# Fitting a nanobody to a cystatin domain

The surface covered by this nanobody consists of a greasy loop of proline, tryptophan and leucine, neighboring strands that carry two arginines, and the edge of a helix. It belongs to a cystatin domain-containing protein from Muscinae flies. Nothing here is measured: all structures and effects on binding are computed.

Target sequence: MKVWIFLGFCMAMAMASQPPISGGITSVRNLKEAEKELNASLAKLATGDGPRYRLVKIYSATRQVVAGRKSEIVADLVDNNGKTKKCNVTIWSRPWLPDGIEVTFRCDGEQKLTRKHSA

Starting nanobody: QVQLVESGGGLVQAGGSLRLSCAASGRTFSIEAMAWFRQAPGKEREFVAAVEVLGDTHYADSVKGRFTISRDNAKNTVFLQMNSLKPEDTAVYYCAAYAPSDDDGGGLLVPYWGQGTQVTVSS

Computed backbone of the complex, before any changes:
């Protein structure tokens, strides 16, 4: 009991005090996180120069800590003309910078589209 | 879940130097970047410098070459060395830590702010 509690406390403290592996690509386990991130960017872009897309469904998402954070989200988006398209959306987030969020849309049958917005 | 404590502000003559410190506590393992912002009276808060968890640094043009941001990884402390200070650098300096939000679906990086420390540069 005494040793287990002591080791458990030390392990918990060590894990809590150390950052996770940086630079690795990880899957986003809770797709609601990816949904919030993508919807925030879609809303920002709709009020600026960016496209007016609505999110239909997310199939998968990954994240990577780089210079900032990079998310790759595979999703169905629908445009203002009602056309649904499957897109690989890259969101490179550095919200501490002005216009620090860069969104790249790679949608089936379309040219790559890149836009920036602020947090 | 992240608390920040700034220190090192004060009054200094133009051309002088100050070193600001910002210590993070709480859920520090989730911090992806730490940054300094400043706000002068009657102006909006503006970006000064940032250091990312992988070590990359960024500076506003107005401070590049004069200010240096650094991080002590062991203590989750970020520093801002401010050299060649000008009266235009007078402001409240705020530390921010960027981490995933606590909310459901915490997919956004959000700033947790310190209380601010006053820097006054006299001419």
């Amino acid at each position: 009991m005494k040793v287990w509690i002591f080791l458990g406390f030390c392990m918990a403290m060590a894990m809590a005090s150390q950052p996770p592996i940086s630079g690795g690509i990880t899957s986003v386990r809770n797709l609601k996180e990816a949904e919030k991130e993508l919807n925030a960017s879609l809303a920002k872009l709709a009020t600026g120069d960016g496209p007016r897309y609505r999110l239909v469904k997310i199939y998968s998402a990954t994240r990577q800590v780089v210079a900032g954070r990079k998310s790759e989200i595979v999703a169905d988006l629908v445009d203002n003309n009602g056309k649904t398209k499957k897109c690989n959306v890259t969101i490179w987030s550095r919200p501490w910078l002005p216009d620090g969020i860069e969104v790249t849309f790679r949608c089936d049958g379309e040219q790559k589209l890149t836009r920036k917005h602020s947090a | 879940q992240v608390q920040l404590v700034e220190s090192g502000g004060g009054l200094v003559q133009a051309g002088g130097s100050l070193r600001l410190s910002c210590a993070a506590s709480g859920r520090t393992f989730s911090i992806e970047a730490m940054a300094w912002f400043r706000q002068a009276p009657g102006k909006e808060r503006e970006f000064v410098a940032a250091v990312e968890v992988l070590g990359d640094t960024h500076y506003a043009d107005s401070v590049k070459g004069r200010f240096t941001i650094s991080r002590d990884n062991a203590k989750n402390t970020v520093f801002l060395q401010m050299n060649s200070l000008k009266p235009e650098d007078t402001a409240v300096y705020y530390c921010a830590a960027y981490a995933p939000s606590d909310d459901d679906g915490g997919g956004l990086l959000v700033p947790y702010w310190g209380q601010g420390t006053q820097v006054t540069v006299s001419s």

Residues belong to the binder unless marked as the target's. At the start, Ala33, Phe37, Phe47, Ala50, Glu52 and Tyr98 surround target Trp96. In CDR3, the third binding loop, the Gly107 backbone hydrogen-bonds to target Arg63 and Arg69. Each design is made from the best so far, called the working design.

## Glu52Asp, Ser101Asp, Gly105Asp and Leu109Phe

One would expect this design to bind more weakly than the starting nanobody. Glu52, in CDR2, hydrogen-bonds to target Trp96 and the backbone of target Gly68; aspartate, one carbon shorter, makes neither bond. Phe109 adds contact with target Trp96 in a shifted pose, which apparently does not compensate.

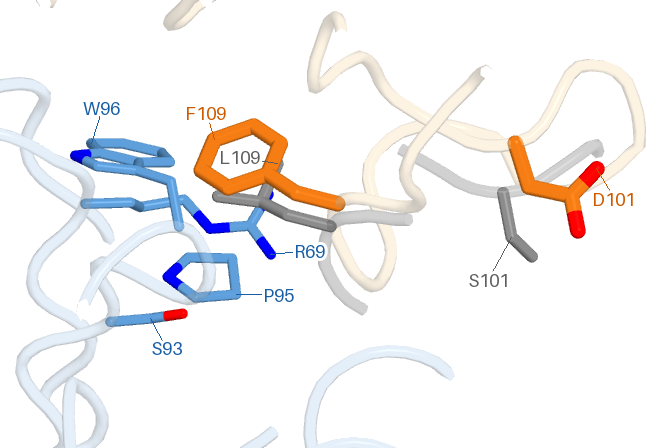
Leu109Phe and Ser101Asp with target Arg69, Pro95 and Trp96, showing old side chains in gray, new ones in orange and target residues in blue. Only one of the repeated predictions is pictured each time, with dashes for its possible hydrogen bonds; a bond that most other predictions lack is treated as absent in the text.

## Phe29Ala, Ala33Met, Pro100Asp and Gly105Ala

Against the working design, predicted binding is judged far worse, and no reliable complex emerges. Of these positions, only Ala33 in CDR1 rests firmly on the target, at Trp96. Methionine may crowd that ring, although its effect is not isolated.

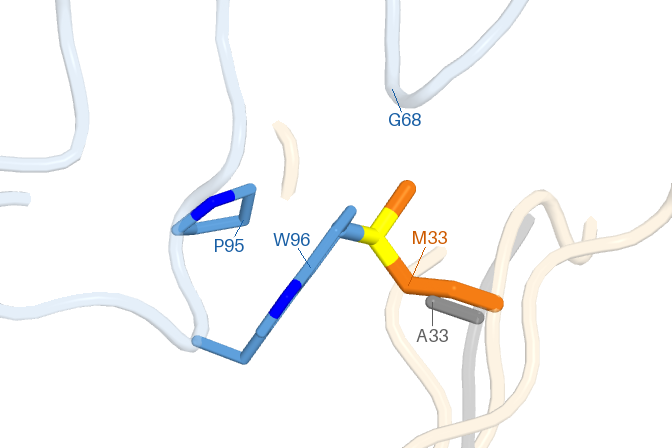
Ala33Met with target Gly68, Pro95 and Trp96.

## Phe29Leu, Asp104Ser, Gly107Thr and Leu108Phe

The modeled complex suggests that these changes leave binding about the same, so the working design stays. The pose shifts, and Thr107 trades the backbone bonds to both target arginines for contact with target Glu37. The larger Phe108 keeps leucine's contacts with target Glu37 and Ala40 and adds target Lys36. Gains and losses may cancel.

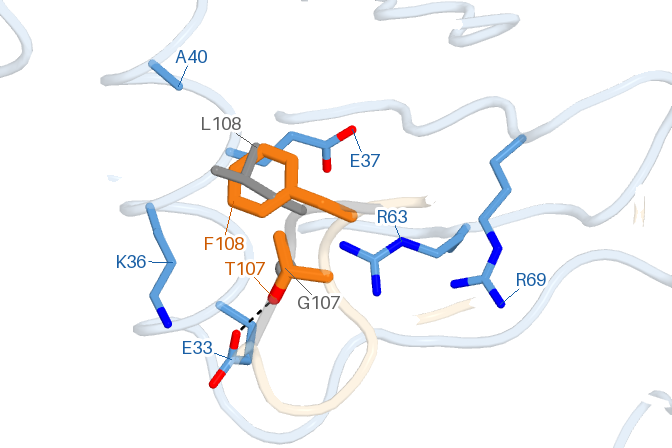
Leu108Phe and Gly107Thr with target Lys36, Glu37, Ala40, Arg63 and Arg69.

## Glu32Ser, Glu52Leu, Tyr98Arg and Asp103Ala

Relative to the working design, this is predicted to be a far poorer binder. Its placement is uncertain, so only the old contacts offer clues. Leucine cannot supply the side-chain hydrogen bonds of Glu52, and arginine puts a charge where Tyr98 lies against target Pro95 and Trp96.

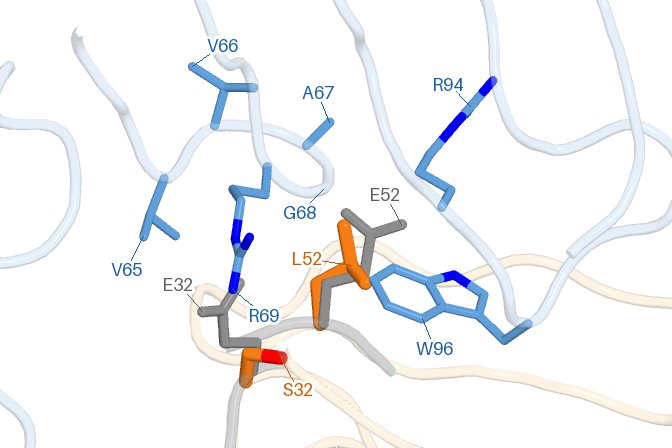
Glu52Leu and Glu32Ser, laid onto the earlier pose, with target Gly68, Arg69 and Trp96.

## Tyr98Met, Gly106Tyr and Gly107Glu

One would expect much weaker binding than with the working design, and no dependable pose is found. Met98 removes an aromatic partner of target Trp96, while replacing two glycines may restrict how CDR3 bends beside the target arginines.

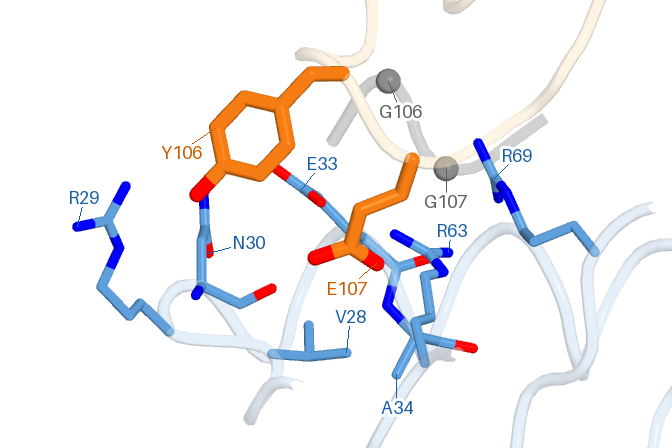
Gly107Glu and Gly106Tyr, laid onto the earlier pose, with target Glu33, Arg63 and Arg69.

## Glu52Asp, Leu54Asp and Leu109Phe

Computed binding is judged far worse than the working design's, with no trustworthy pose. Position 52 is shortened again, and a charge replaces Leu54, which lies against target Ser22 and Val66. The contribution of each change cannot be separated.

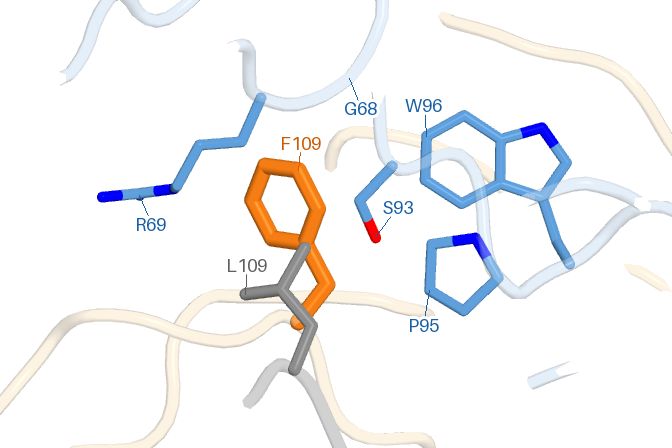
Leu109Phe with target Arg69, Pro95 and Trp96.

## Glu32Tyr, Tyr98Ile and Pro100Gln

Modeling suggests that these changes greatly loosen binding, leaving the nanobody's placement unresolved. Glu32 and Pro100 have little or no target contact in the working design. Suspicion therefore falls on Ile98, whose branched side chain may poorly replace a flat ring against target Pro95 and Trp96.

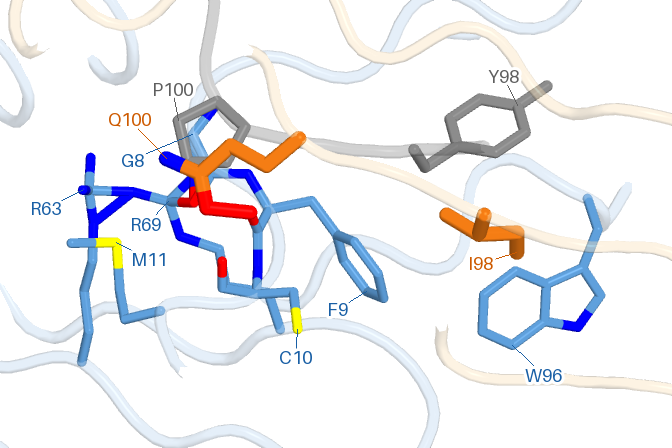
Tyr98Ile and Pro100Gln with target Arg63, Arg69 and Trp96.

## Phe29Ile, Ala50Met, Gly106Ile and Gly107Tyr

Relative to the working design, these changes make a far poorer predicted binder, without a convincing pose. Methionine may overfill the space where Ala50 meets target Trp96, and bulky replacements for the glycines may distort CDR3.

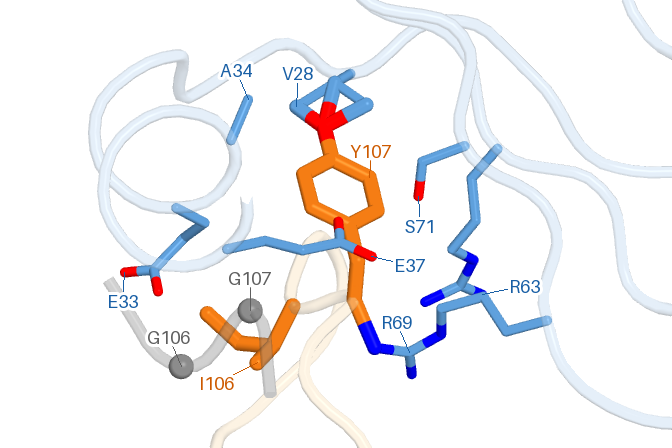
Gly107Tyr and Gly106Ile with target Glu33, Glu37, Arg63 and Arg69.

## Phe29Asp, Glu52Asp, Asp104Gly and Leu109Phe

One would expect this design to bind more weakly than the working design. Asp52 again loses both hydrogen bonds and only grazes target Ala67 and Trp96. Phe109 gains contact with target Gly68 and Trp96, but broader packing seems insufficient to offset the losses.

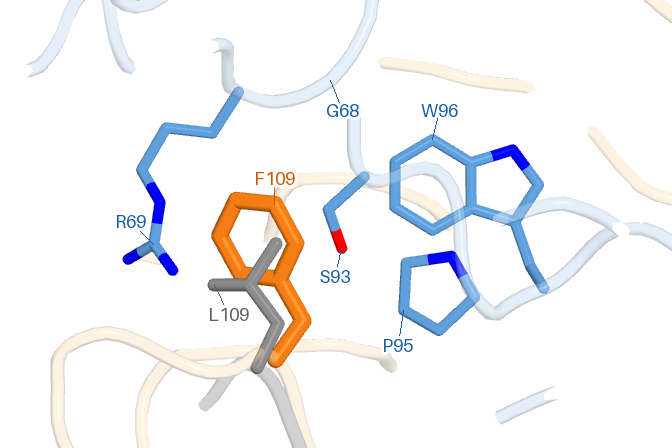
Leu109Phe with target Gly68, Arg69, Pro95 and Trp96.

## Tyr98Ile, Gly105Asp and Leu108Thr

Set against the working design, predicted binding is judged far worse, and the pose is uncertain. The ring at 98 is missing again. Threonine also offers the target helix less nonpolar surface than leucine, and Asp105 may repel nearby target Glu33.

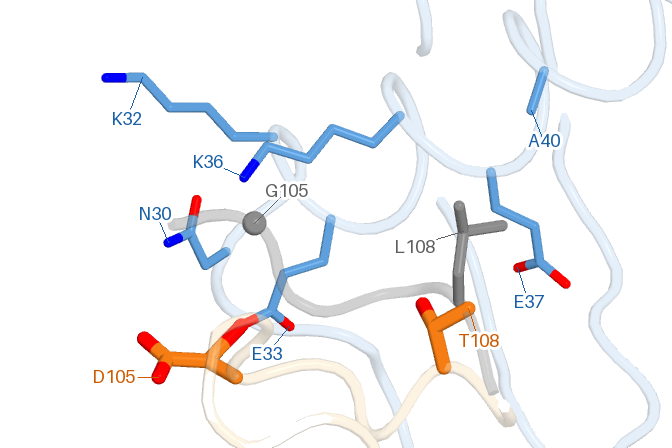
Leu108Thr and Gly105Asp with target Glu33, Glu37 and Ala40.

## Ala33Gly, Gly106Arg and Gly107Glu

The modeled complex suggests looser binding than in the working design. Without its methyl group, residue 33 only brushes target Trp96. In the shifted pose, Arg106 finds no steady partner, and Glu107 keeps a backbone bond to target Arg69 without forming a salt bridge.

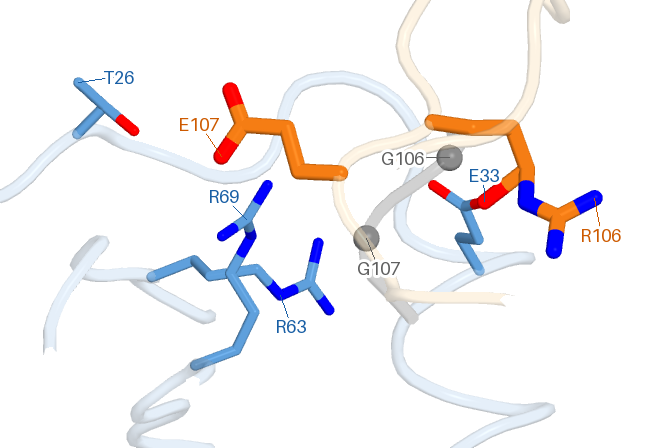
Gly107Glu and Gly106Arg with target Glu33, Arg63 and Arg69, the old binder laid onto the new pose.

## Glu52Thr, Leu54Asp, His58Asn and Leu108Phe

Relative to the working design, this is a poorer binder in the prediction. Thr52 still touches target Ala67 and Trp96 but loses both hydrogen bonds, a plausible cause. Asp54 retains only faint contact, while Asn58 stays against target Leu97 and Phe108 again reaches target Lys36.

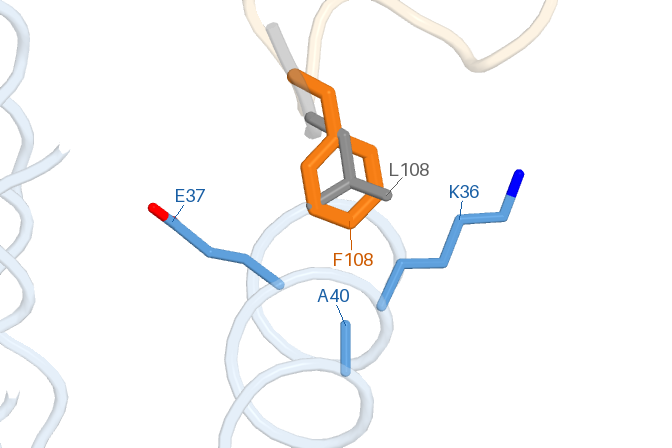
Leu108Phe with target Lys36, Glu37 and Ala40.

## Leu54Asp, His58Ser and Gly105Leu

One would expect this design to bind more tightly, and it becomes the working design. The pose shifts: the Leu105 backbone hydrogen-bonds to target Arg69, Leu108 meets target Arg63, and Leu109 meets target Gly68.

These CDR3 gains seem to outweigh several costs. Asp54 has no steady contact, Ser58 only skims target Leu97, and Asp104 approaches the like charge of target Glu33. No single change can take the credit.

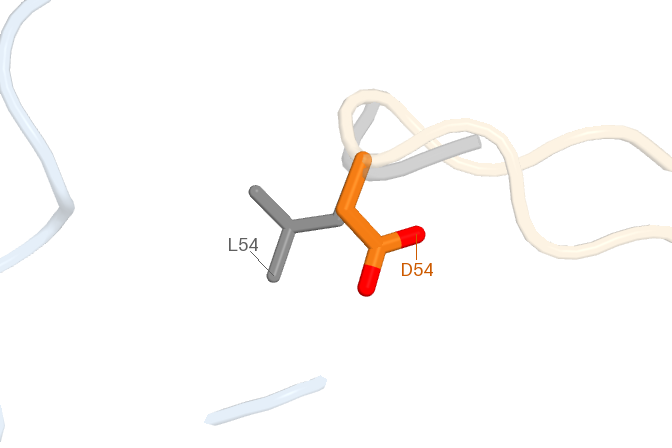
Leu54Asp, the old binder laid onto the new pose, with no target residue close enough to draw.

## Asp54Asn, Ser58Thr, Leu105Pro and Gly107Ser

Against the new working design, predicted binding is judged better, and all four changes are carried forward. Thr58, one methyl larger than serine, restores packing against target Leu97, while Asn54 still has no steady partner.

Pro105 and Ser107 keep their backbone bonds to target Arg69, and proline may help by stiffening the loop. Leu108 also reaches that arginine, and Asp104 no longer sits close to target Glu33.

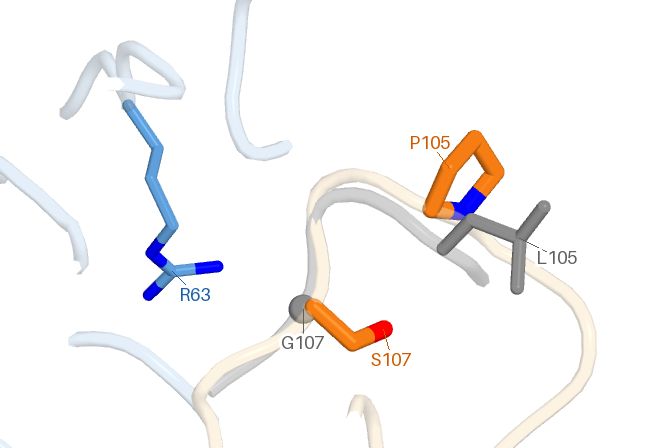
Leu105Pro and Gly107Ser with target Arg63.

## Glu52Gln, Thr58Tyr and Leu109Ile

The modeled complex suggests that these changes greatly loosen binding versus the working design. Gln52 and Tyr58 preserve their predecessors' contacts, but Ile109, branched nearer the backbone, exchanges target Gly68 and Trp96 for target Pro95. Ala50 loses target Trp96, and Gly106 and Leu108 lose target Arg69. These rearrangements only partly explain so large a drop.

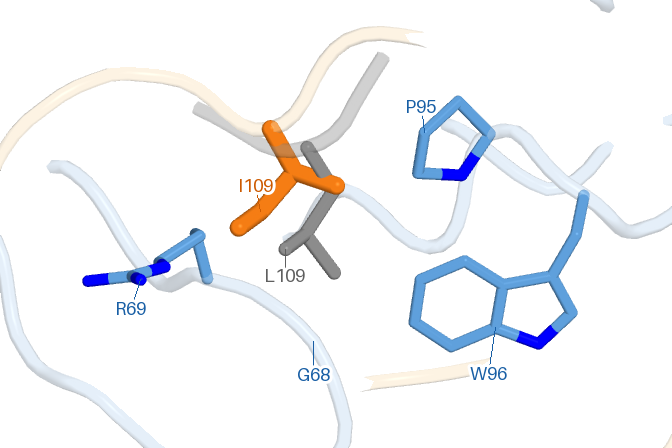
Leu109Ile with target Gly68, Arg69, Pro95 and Trp96.

## Glu32Asp, Thr58Ile, Tyr98Trp and Leu109Tyr

Relative to the working design, these changes make a far poorer predicted binder. Glu32 by now forms a salt bridge with target Arg69, which the shorter Asp32 gives up for contacts with target Gly68 and Trp96. Tyr109 loses those same two residues, and in the shifted pose Pro105 loses its bond to target Arg69. Ile58 and Trp98 keep their partners, so disruption around the arginine is a plausible cause.

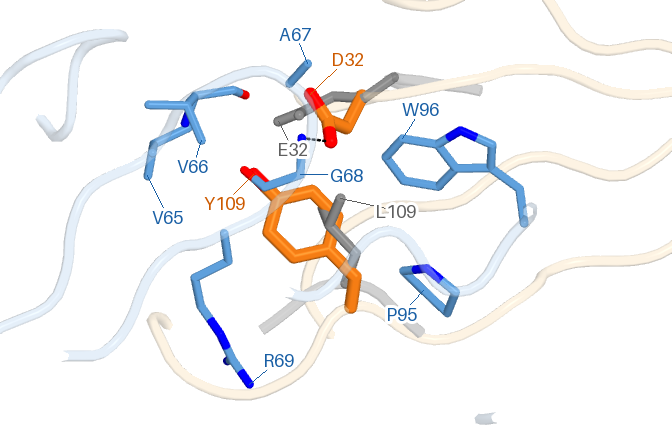
Glu32Asp and Leu109Tyr with target Gly68, Arg69 and Trp96.

## What this target wants from a binder

The best design carries Leu54Asn, His58Thr, Gly105Pro and Gly107Ser, and is predicted to bind far better than the start, with a confidently modeled interface.

Final sequence: QVQLVESGGGLVQAGGSLRLSCAASGRTFSIEAMAWFRQAPGKEREFVAAVEVNGDTTYADSVKGRFTISRDNAKNTVFLQMNSLKPEDTAVYYCAAYAPSDDDPGSLLVPYWGQGTQVTVSS

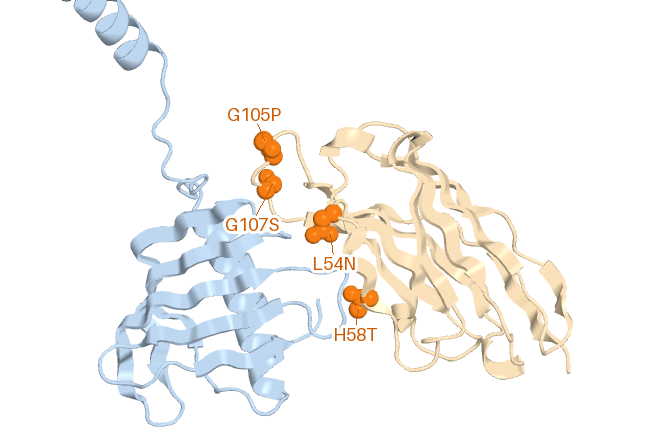
The final complex, with the target pale blue, the binder pale orange and side chains that differ from the start as orange spheres.

The predictions favor a close-fitting pocket for target Trp96: small alanines at 33 and 50, aromatic Phe47 and Tyr98, leucine at 109, and a hydrogen-bonding glutamate at 52. Beside it, the modestly sized Thr58 covers target Leu97.

They also favor surrounding target Arg69 with the negative charge of Glu32, the backbone of Pro105, Gly106 and Ser107, and the nonpolar side chains of Leu108 and Leu109. Leu108 links this patch to target Arg63 and Glu37, whereas contact from position 54 appears dispensable.

The predictions argue against shortening Glu52, removing the ring at 98, resizing the pocket alanines, replacing Leu109, or putting large side chains at both 106 and 107. Because every design combines several changes, each of these preferences remains an inference.